The target is an acyl carrier protein from Actinomadura, or possibly one domain of it.

Target sequence: MEVSETQVLQGIGEIVEDIIGVPADGLTLDTHLVDDRGLDSLAMVELGFALEDRFGVEIAEENIKDLVVVRDMVGYVLDRAARVAS

Starting nanobody, numbered sequentially rather than by an antibody scheme: QVQLVESGGGSVQAGGSLRLSCAASGNIPSIRTMGWFRQAPGKEREGVAALVPGKGLTYYADSVKGRFTVSLDNAKNTVYLQMNSLKPEDTALYYCAASTKYVIRRWGVPGKYNYWGQGTQVTVSA

Here is the predicted structure of the unmutated complex.
């Protein structure tokens, strides 16, 4: 499956909304998941596992906790997806 | 579709032990989280324990930590709840639940789970 930046951004928004229980409107590449949206360490792990399932990629749990800016998370997912496709 | 069947409930005196079983069948590969819940008369259903198969993660309510242990037998697709040092306040109808999503931050929230068993009664007398 080819994965785009737009698909990953939308996926992050949907998963974050599910985790925190409130709308995640206005999520952009510059959004800080911890500082701007209040995700704690457990929520970040949950986001990572959900992204694994959604995009069929393998995500190293130890790497996900540091990807707190959406742009970095999107880049990581796209990189992992490109490796699966190759 | 996933089906869950609990067993192992019963009556026991305070200080005793019981082991509950939850046998899962159907679309097992779709399951991401398994949980145990309980509901005493007149109370809300509350999370007791949960586990995330394949990730090695388990969670417990503070009221049962050190007394209850959740475990999984992959070969039998069965989740166990070992309940030791039982107290009268543990008396409740115990439910097994499963989710097709990872449920970590809110593992004890009933609304996060897709499938439920019928429940098995645990009664602890003083």
């Amino acid at each position: 499956m080819e994965v785009s930046e737009t698909q990953v951004l939308q996926g992050i928004g949907e998963i974050v909304e599910d985790i925190i229980g409130v709308p995640a409107d206005g999520l952009t590449l510059d959004t800080h998941l911890v500082d701007d949206r209040g995700l704690d360490s457990l929520a970040m792990v949950e986001l990572g596992f959900a992204l694994e399932d959604r995009f069929g990629v393998e995500i190293a749990e130890e790497n996900i906790k540091d990807l707190v800016v959406v742009r970095d998370m999107v880049g990581y997912v796209l990189d992992r997806a490109a490796r699966v496709a190759s | 579709q996933v089906q869950l069947v609990e067993s192992g409930g019963g009556s026991v005196q305070a200080g005793g032990s019981l082991r509950l079983s939850c046998a899962a069948s159907g679309n097992i590969p779709s399951i991401r989280t398994m949980g145990w819940f309980r509901q005493a008369p007149g109370k809300e259903r509350e999370g007791v324990a949960a586990l995330v198969p394949g990730k090695g993660l388990t969670y417990y309510a503070d009221s049962v930590k050190g007394r209850f242990t959740v475990s999984l037998d992959n070969a039998k697709n069965t989740v166990y709840l070992q309940m030791n040092s039982l107290k009268p306040e543990d008396t409740a109808l115990y439910y097994c639940a499963a989710s097709t999503k990872y449920v970590i931050r809110r593992w004890g929230v009933p609304g996060k789970y897709n499938y439920w068993g019928q429940g098995t009664q645990v009664t602890v007398s003083a």

All structures and binding outcomes here are computed predictions, and none has been measured in an experiment.

What happens when the starting binder receives Arg32Leu, in its CDR1 loop?

Result: Predicted binding is greatly reduced. Arg32 rests against the target's Asp53 and forms a salt bridge with it, whereas the leucine design cannot be placed reliably on the target. Leucine has no charge to offer the carboxylate, which may explain the loss. The starting binder remains the template, the best design so far, to which each new edit is applied.

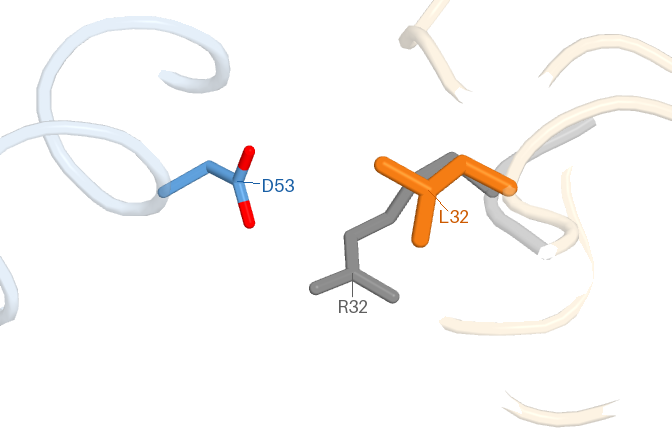
Arg32Leu beside target Asp53, with the old side chain in gray, the new one in orange and the target residue in blue. Only one of the repeated predictions is pictured each time, with dashes for its possible hydrogen bonds; the text counts only contacts that most of the models share.

How does the binder fare with Arg32Thr together with Lys101Arg, in CDR3?

Result: This design is a far poorer predicted binder, and neither edit is kept. In the template, Arg32 pairs with target Asp53 and Lys101 just grazes target Asp18; after the edits, no dependable binding arrangement emerges. Losing the Asp53 salt bridge is again a plausible cause, though the effects of the two edits cannot be separated here.

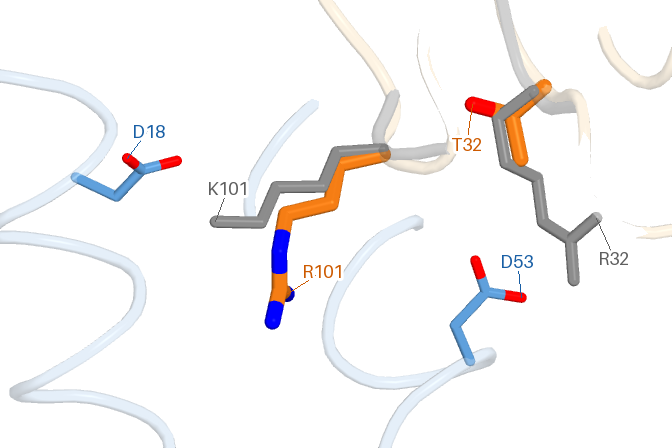
Arg32Thr and Lys101Arg, overlaid on the template's pose, with target Asp18 and Asp53.

What does Lys101Asp do on its own?

Result: The edit is predicted to be very harmful and is dropped. The binder's lysine only brushes target Asp18, yet with aspartate in its place the position of the whole binder becomes uncertain. A negative charge near an acidic target residue probably causes repulsion, which needs no close contact.

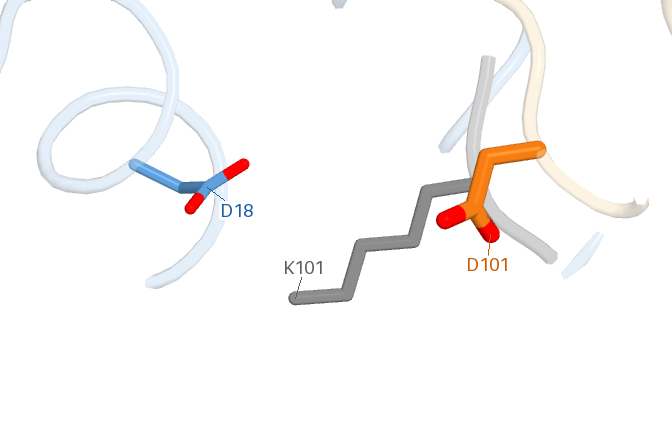
Lys101Asp shown with target Asp18.

What follows from Tyr102His, at the next position in CDR3?

Result: The modelled interface deteriorates sharply, so the template stands. Tyr102 lies against the target's Phe49 and Asp53, while the histidine design finds no convincing fit. The smaller, more polar ring may cover the hydrophobic face of Phe49 less well.

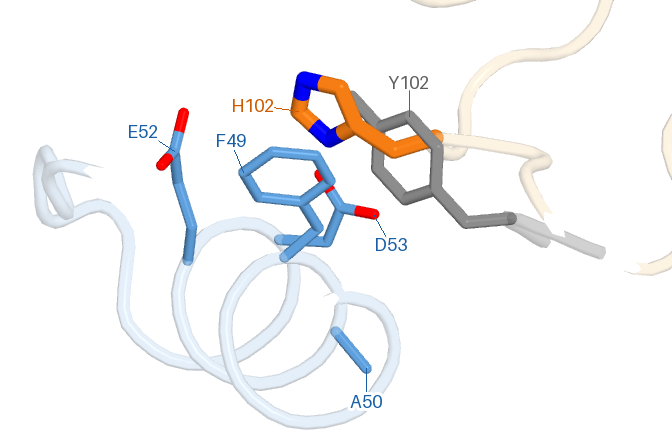
Tyr102His with target Phe49, Ala50, Glu52 and Asp53.

How does Ile104His, further along CDR3, affect the binder?

Result: Predicted binding is much reduced, and the edit is discarded. Ile104 nestles against target Leu42, Glu46 and Phe49, and its backbone hydrogen-bonds to Glu46. With histidine there is no trustworthy placement, suggesting that a polar ring is ill suited to this largely greasy patch.

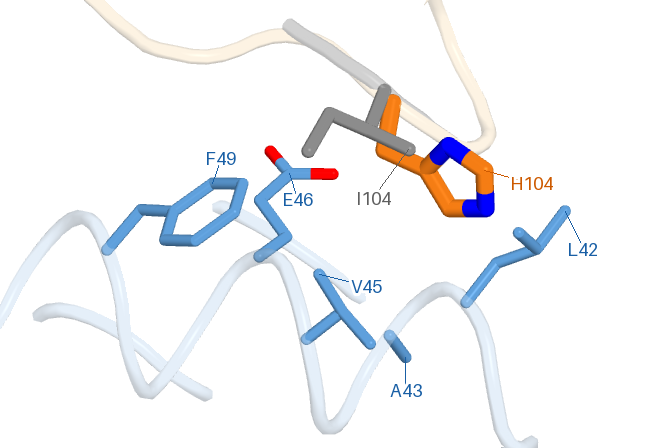
Ile104His, overlaid on the template's pose, with target Leu42, Ala43, Val45, Glu46 and Phe49.

What comes of exchanging one positive CDR3 side chain for another with Lys112Arg?

Result: Predicted binding is improved. Lys112 forms a salt bridge with target Asp18 and a hydrogen bond to its backbone. Arginine keeps these and adds a salt bridge to target Glu46, probably because its longer reach and broad guanidinium group can span the acids. Nearby, the binder's Arg105 now leans on target Ile19, and its Arg106 hydrogen-bonds to the target backbone at Asp18 and Ile19. This design becomes the template.

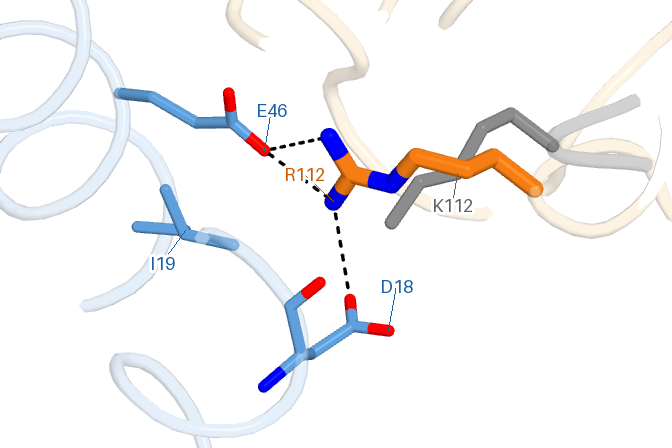
Lys112Arg with target Asp18, Ile19 and Glu46.

What is the effect of Arg106Phe, in CDR3 of this template?

Result: The edit is predicted to be harmless, with no clear gain. Arg106 bonds to the target backbone at Asp18 and Ile19 and rests on Ile20, whereas phenylalanine only skims Ile19. The binder's Arg112 also loses its hydrogen bond to the Asp18 backbone. These backbone bonds therefore seem to be dispensable. The template keeps Arg106.

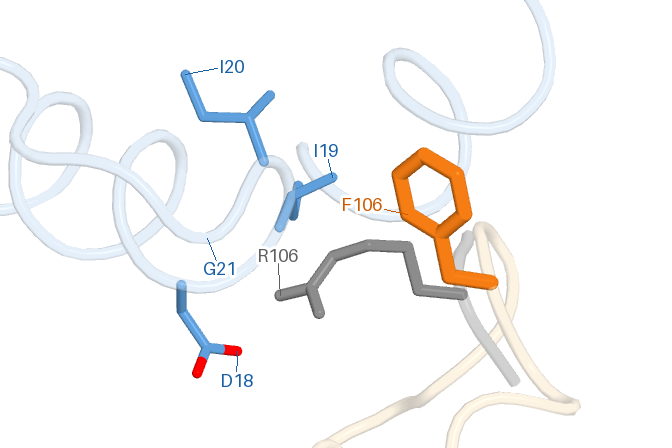
Arg106Phe with target Asp18, Ile19, Ile20 and Gly21.

What if Leu57His, in CDR2, is combined with Tyr102His?

Result: The design is a poorer predicted binder and is set aside. Leu57 hardly reaches target Phe49, while His57 sits against it and hydrogen-bonds to target Glu61. His102 stays on Phe49 and trades tyrosine's packing against target Asp53 for a hydrogen bond, and the binder's Ile104 gains contact with target Val45. These contacts do not explain the decline. The earlier Tyr102His design casts suspicion on that edit, although it used a different template.

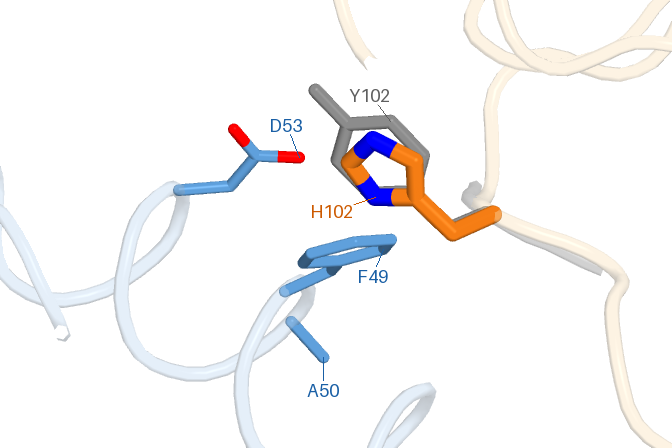
Tyr102His with target Phe49, Ala50 and Asp53.

How does the binder respond to a large aromatic ring, introduced by Ile104Tyr?

Result: Predicted binding is severely reduced, and the template is unchanged. Isoleucine contacts target Glu46 and Phe49, with its backbone bonded to Glu46, but the tyrosine design has no well-defined position. Together with Ile104His, this suggests that a rigid ring with a polar group fits poorly where the binder's backbone comes so close to the target.

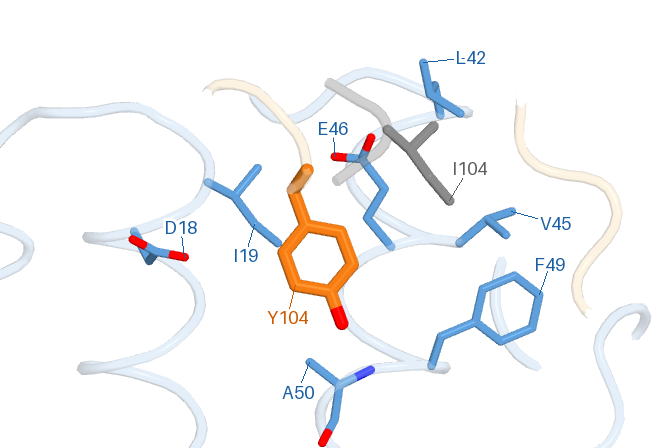
Ile104Tyr with target Asp18, Ile19, Leu42, Val45, Glu46, Phe49 and Ala50.

What happens when Ile104His and Arg112Tyr are made together in CDR3?

Result: The pair is predicted to be very harmful, and neither edit goes forward. The template uses Ile104 against target Glu46 and Phe49, and Arg112 to bridge target Asp18 and Glu46. With both replaced, the modelled complex is too uncertain to interpret. Ile104His was damaging alone, so this design says little about tyrosine at 112.

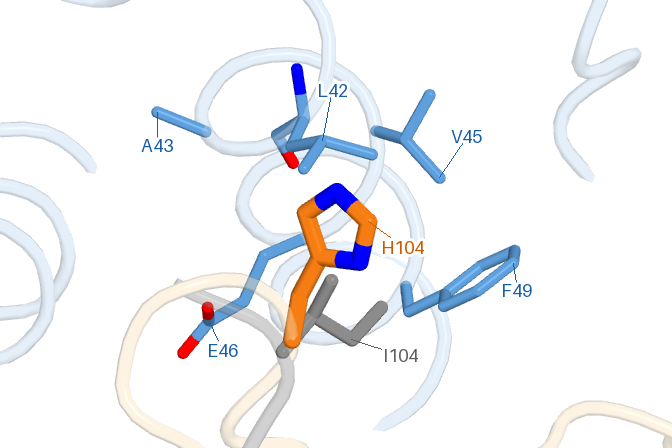
Ile104His, superimposed on the template's pose, among target Leu42, Ala43, Val45, Glu46 and Phe49.

What does a small polar side chain do at that second position, with Arg112Ser?

Result: The modelled interface deteriorates greatly. Arginine's salt bridges to target Asp18 and Glu46 and its bond to the Asp18 backbone disappear, and serine makes no lasting contact. The binder's Arg106 also lets go of the target backbone at Asp18 and Ile19. Arg112 may thus help hold this stretch of CDR3 against the target, and it stays in the template.

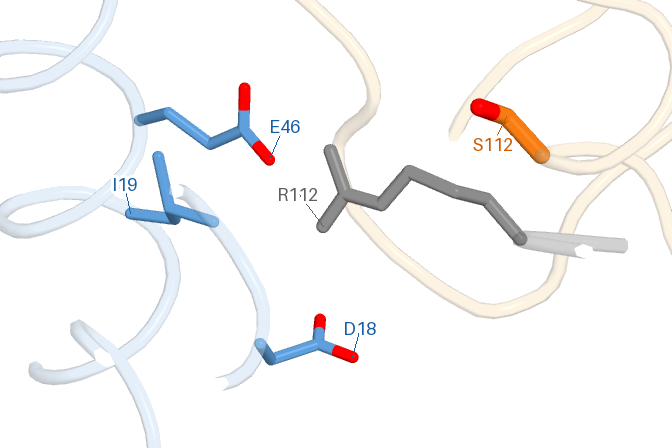
Arg112Ser with target Asp18, Ile19 and Glu46.

How does removing a different CDR3 charge, through Lys101Ser, turn out?

Result: Predicted binding is essentially unchanged. In this template Lys101 forms a salt bridge with target Asp18. Serine makes only glancing contact there, and the binder's Arg112 loses its bond to the Asp18 backbone. Compared with Lys101Asp, this suggests that position 101 can do without a positive charge but tolerates a negative one poorly. The edit is not adopted.

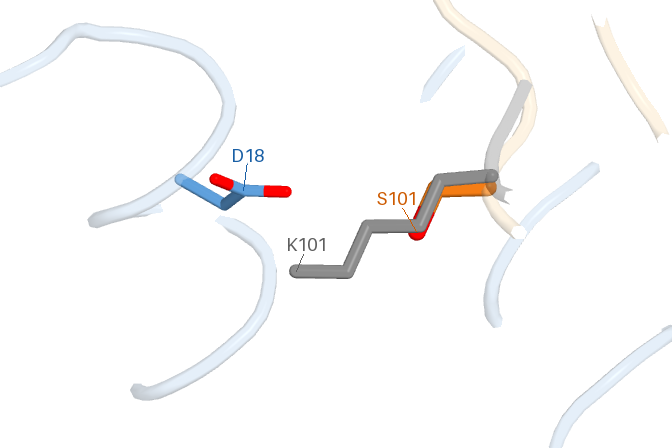
Lys101Ser beside target Asp18.

What about the hydrophobic replacement Arg112Ile?

Result: This is a far poorer predicted binder, so arginine is retained. Where Arg112 engages target Asp18 and Glu46, isoleucine has no stable partner. The binder's Arg105 also loses contact with target Ala43, and its Arg106 loses the hydrogen bond to the target's Ile19 backbone. As with serine, the likely problem is a side chain lacking the charge and length to engage the acids.

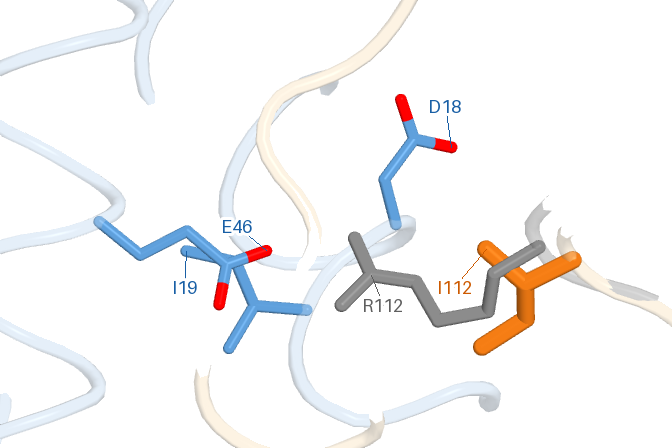
Arg112Ile with target Asp18, Ile19 and Glu46.

What happens when Tyr102Ser takes a ring out of CDR3?

Result: Predicted binding is strongly reduced, and the template keeps its tyrosine. Tyr102 presses against target Phe49 and Asp53, while the serine design settles into no reliable arrangement. Serine still offers a hydroxyl, so this result and the histidine designs point to tyrosine's large aromatic surface as the likely asset.

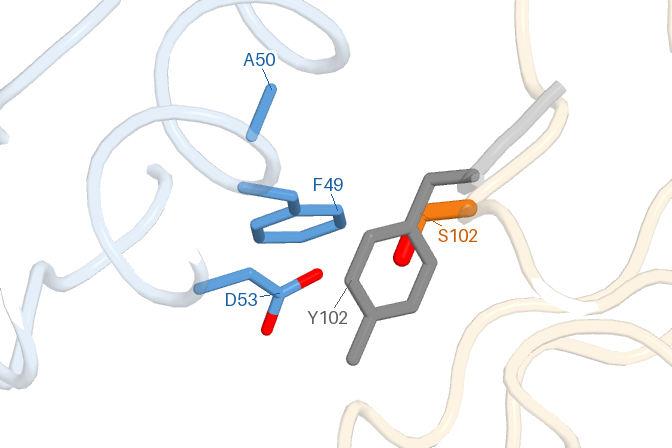
Tyr102Ser with target Phe49, Ala50 and Asp53.

How do the CDR3 edits Ser99Asn and Ile104Leu work out together?

Result: The design is a better predicted binder, and both edits enter the template. Neither serine nor asparagine at 99 touches the target consistently. Leu104 preserves isoleucine's contacts with target Glu46 and Phe49, including the backbone hydrogen bond to Glu46, and also reaches target Leu42. Leucine branches further from the backbone, which may let it fill this patch more comfortably. An indirect contribution from Asn99 remains possible, since neither edit is tried alone.

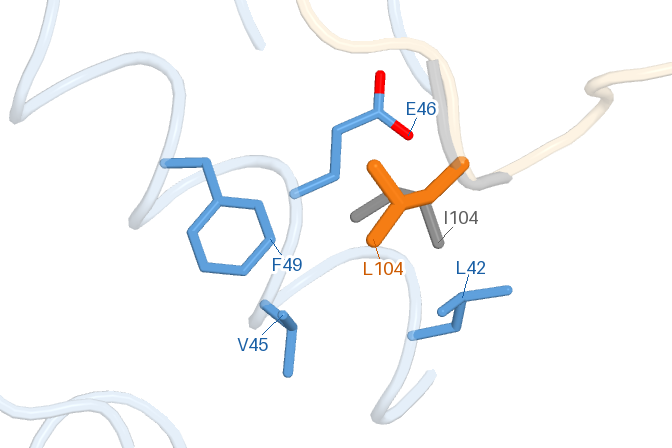
Ile104Leu with target Leu42, Val45, Glu46 and Phe49.

What does Lys101Arg do as the only edit to this template?

Result: It is predicted to be harmless but no real help, and it is not carried forward. Here Lys101 only brushes target Asp18, whereas arginine forms a salt bridge with it, and the binder's Arg112 gains packing against the same residue. With Arg112 already paired to Asp18, a further positive partner may add little.

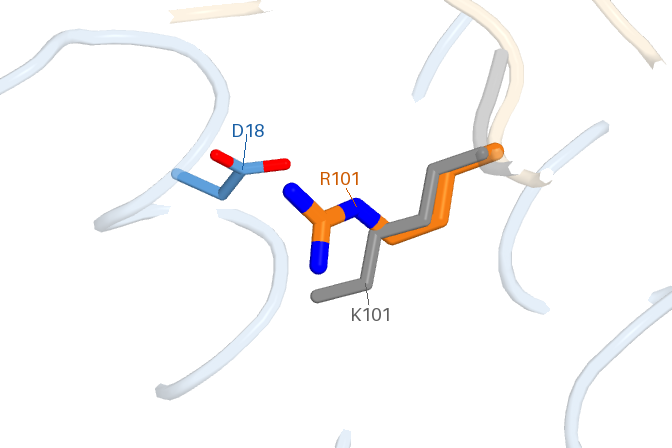
Lys101Arg beside target Asp18.

What follows when Arg105Tyr swaps a charge for an aromatic ring in CDR3?

Result: The modelled interface improves, and this design becomes the template. Arg105 lies against target Ile19 and Ala43, forms a salt bridge with Asp40, and bonds through its backbone to Glu46. Tyrosine replaces the salt bridge with packing against Asp40 and keeps the rest. Its ring may cover the nonpolar Ile19 and Ala43 well enough to outweigh the lost charge pair.

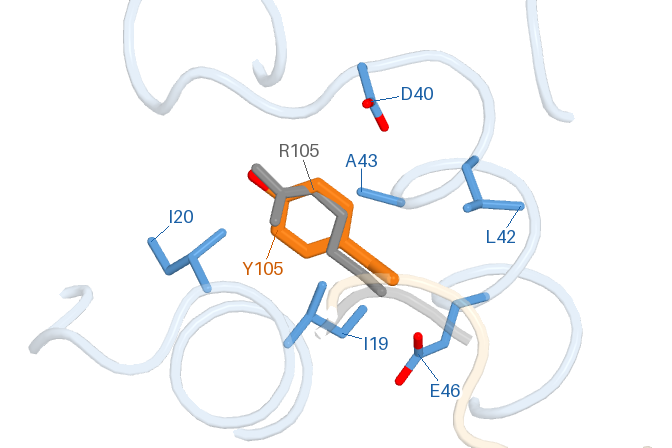
Arg105Tyr with target Ile19, Ile20, Asp40, Leu42, Ala43 and Glu46.

Which design is best overall?

The design carrying Ser99Asn, Ile104Leu, Arg105Tyr and Lys112Arg is a far better predicted binder than the starting nanobody, and its interface is modelled with confidence.

Final sequence: QVQLVESGGGSVQAGGSLRLSCAASGNIPSIRTMGWFRQAPGKEREGVAALVPGKGLTYYADSVKGRFTVSLDNAKNTVYLQMNSLKPEDTALYYCAANTKYVLYRWGVPGRYNYWGQGTQVTVSA

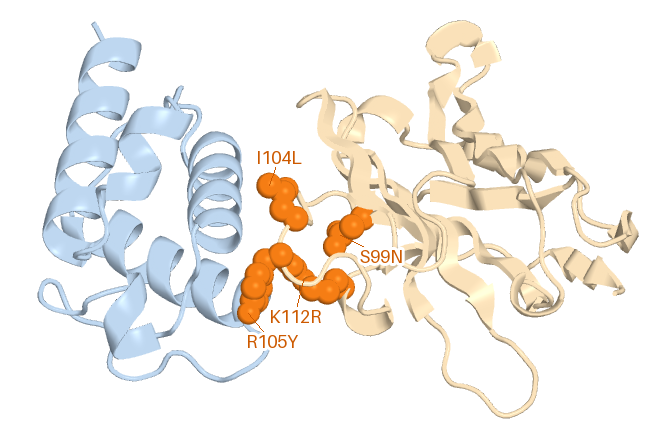
The whole final complex, with the target in pale blue, the binder in pale orange and the side chains that differ from the start as orange spheres.

What does this target want from a binder?

The predictions favor hydrophobic packing from CDR3, flanked by positive charges that meet the target's acids. Binder position 102 does best with a large aromatic ring against target Phe49 and Asp53. Position 104 suits an aliphatic side chain: in the final model, leucine contacts target Leu42, Val45, Glu46 and Phe49. At 105, tyrosine is preferred to arginine over target Ile19, Asp40 and Ala43. The backbones of 104 and 105 hydrogen-bond to target Glu46.

Around this core, the predictions favor arginine at binder position 32 for target Asp53, and arginine over lysine at 112 for target Asp18 and Glu46. The binder's Lys55 contacts target Phe49 and Glu52, but its importance is untested. Positions 101 and 106 appear more forgiving, as each can lose its charge with little predicted effect.

The predictions argue against uncharged replacements at 32 or 112, an acid at 101, histidine or serine at 102, and histidine or tyrosine at 104. They also caution against judging an edit by its polar contacts alone, since a salt bridge can be added without improving predicted binding, or given up while it improves.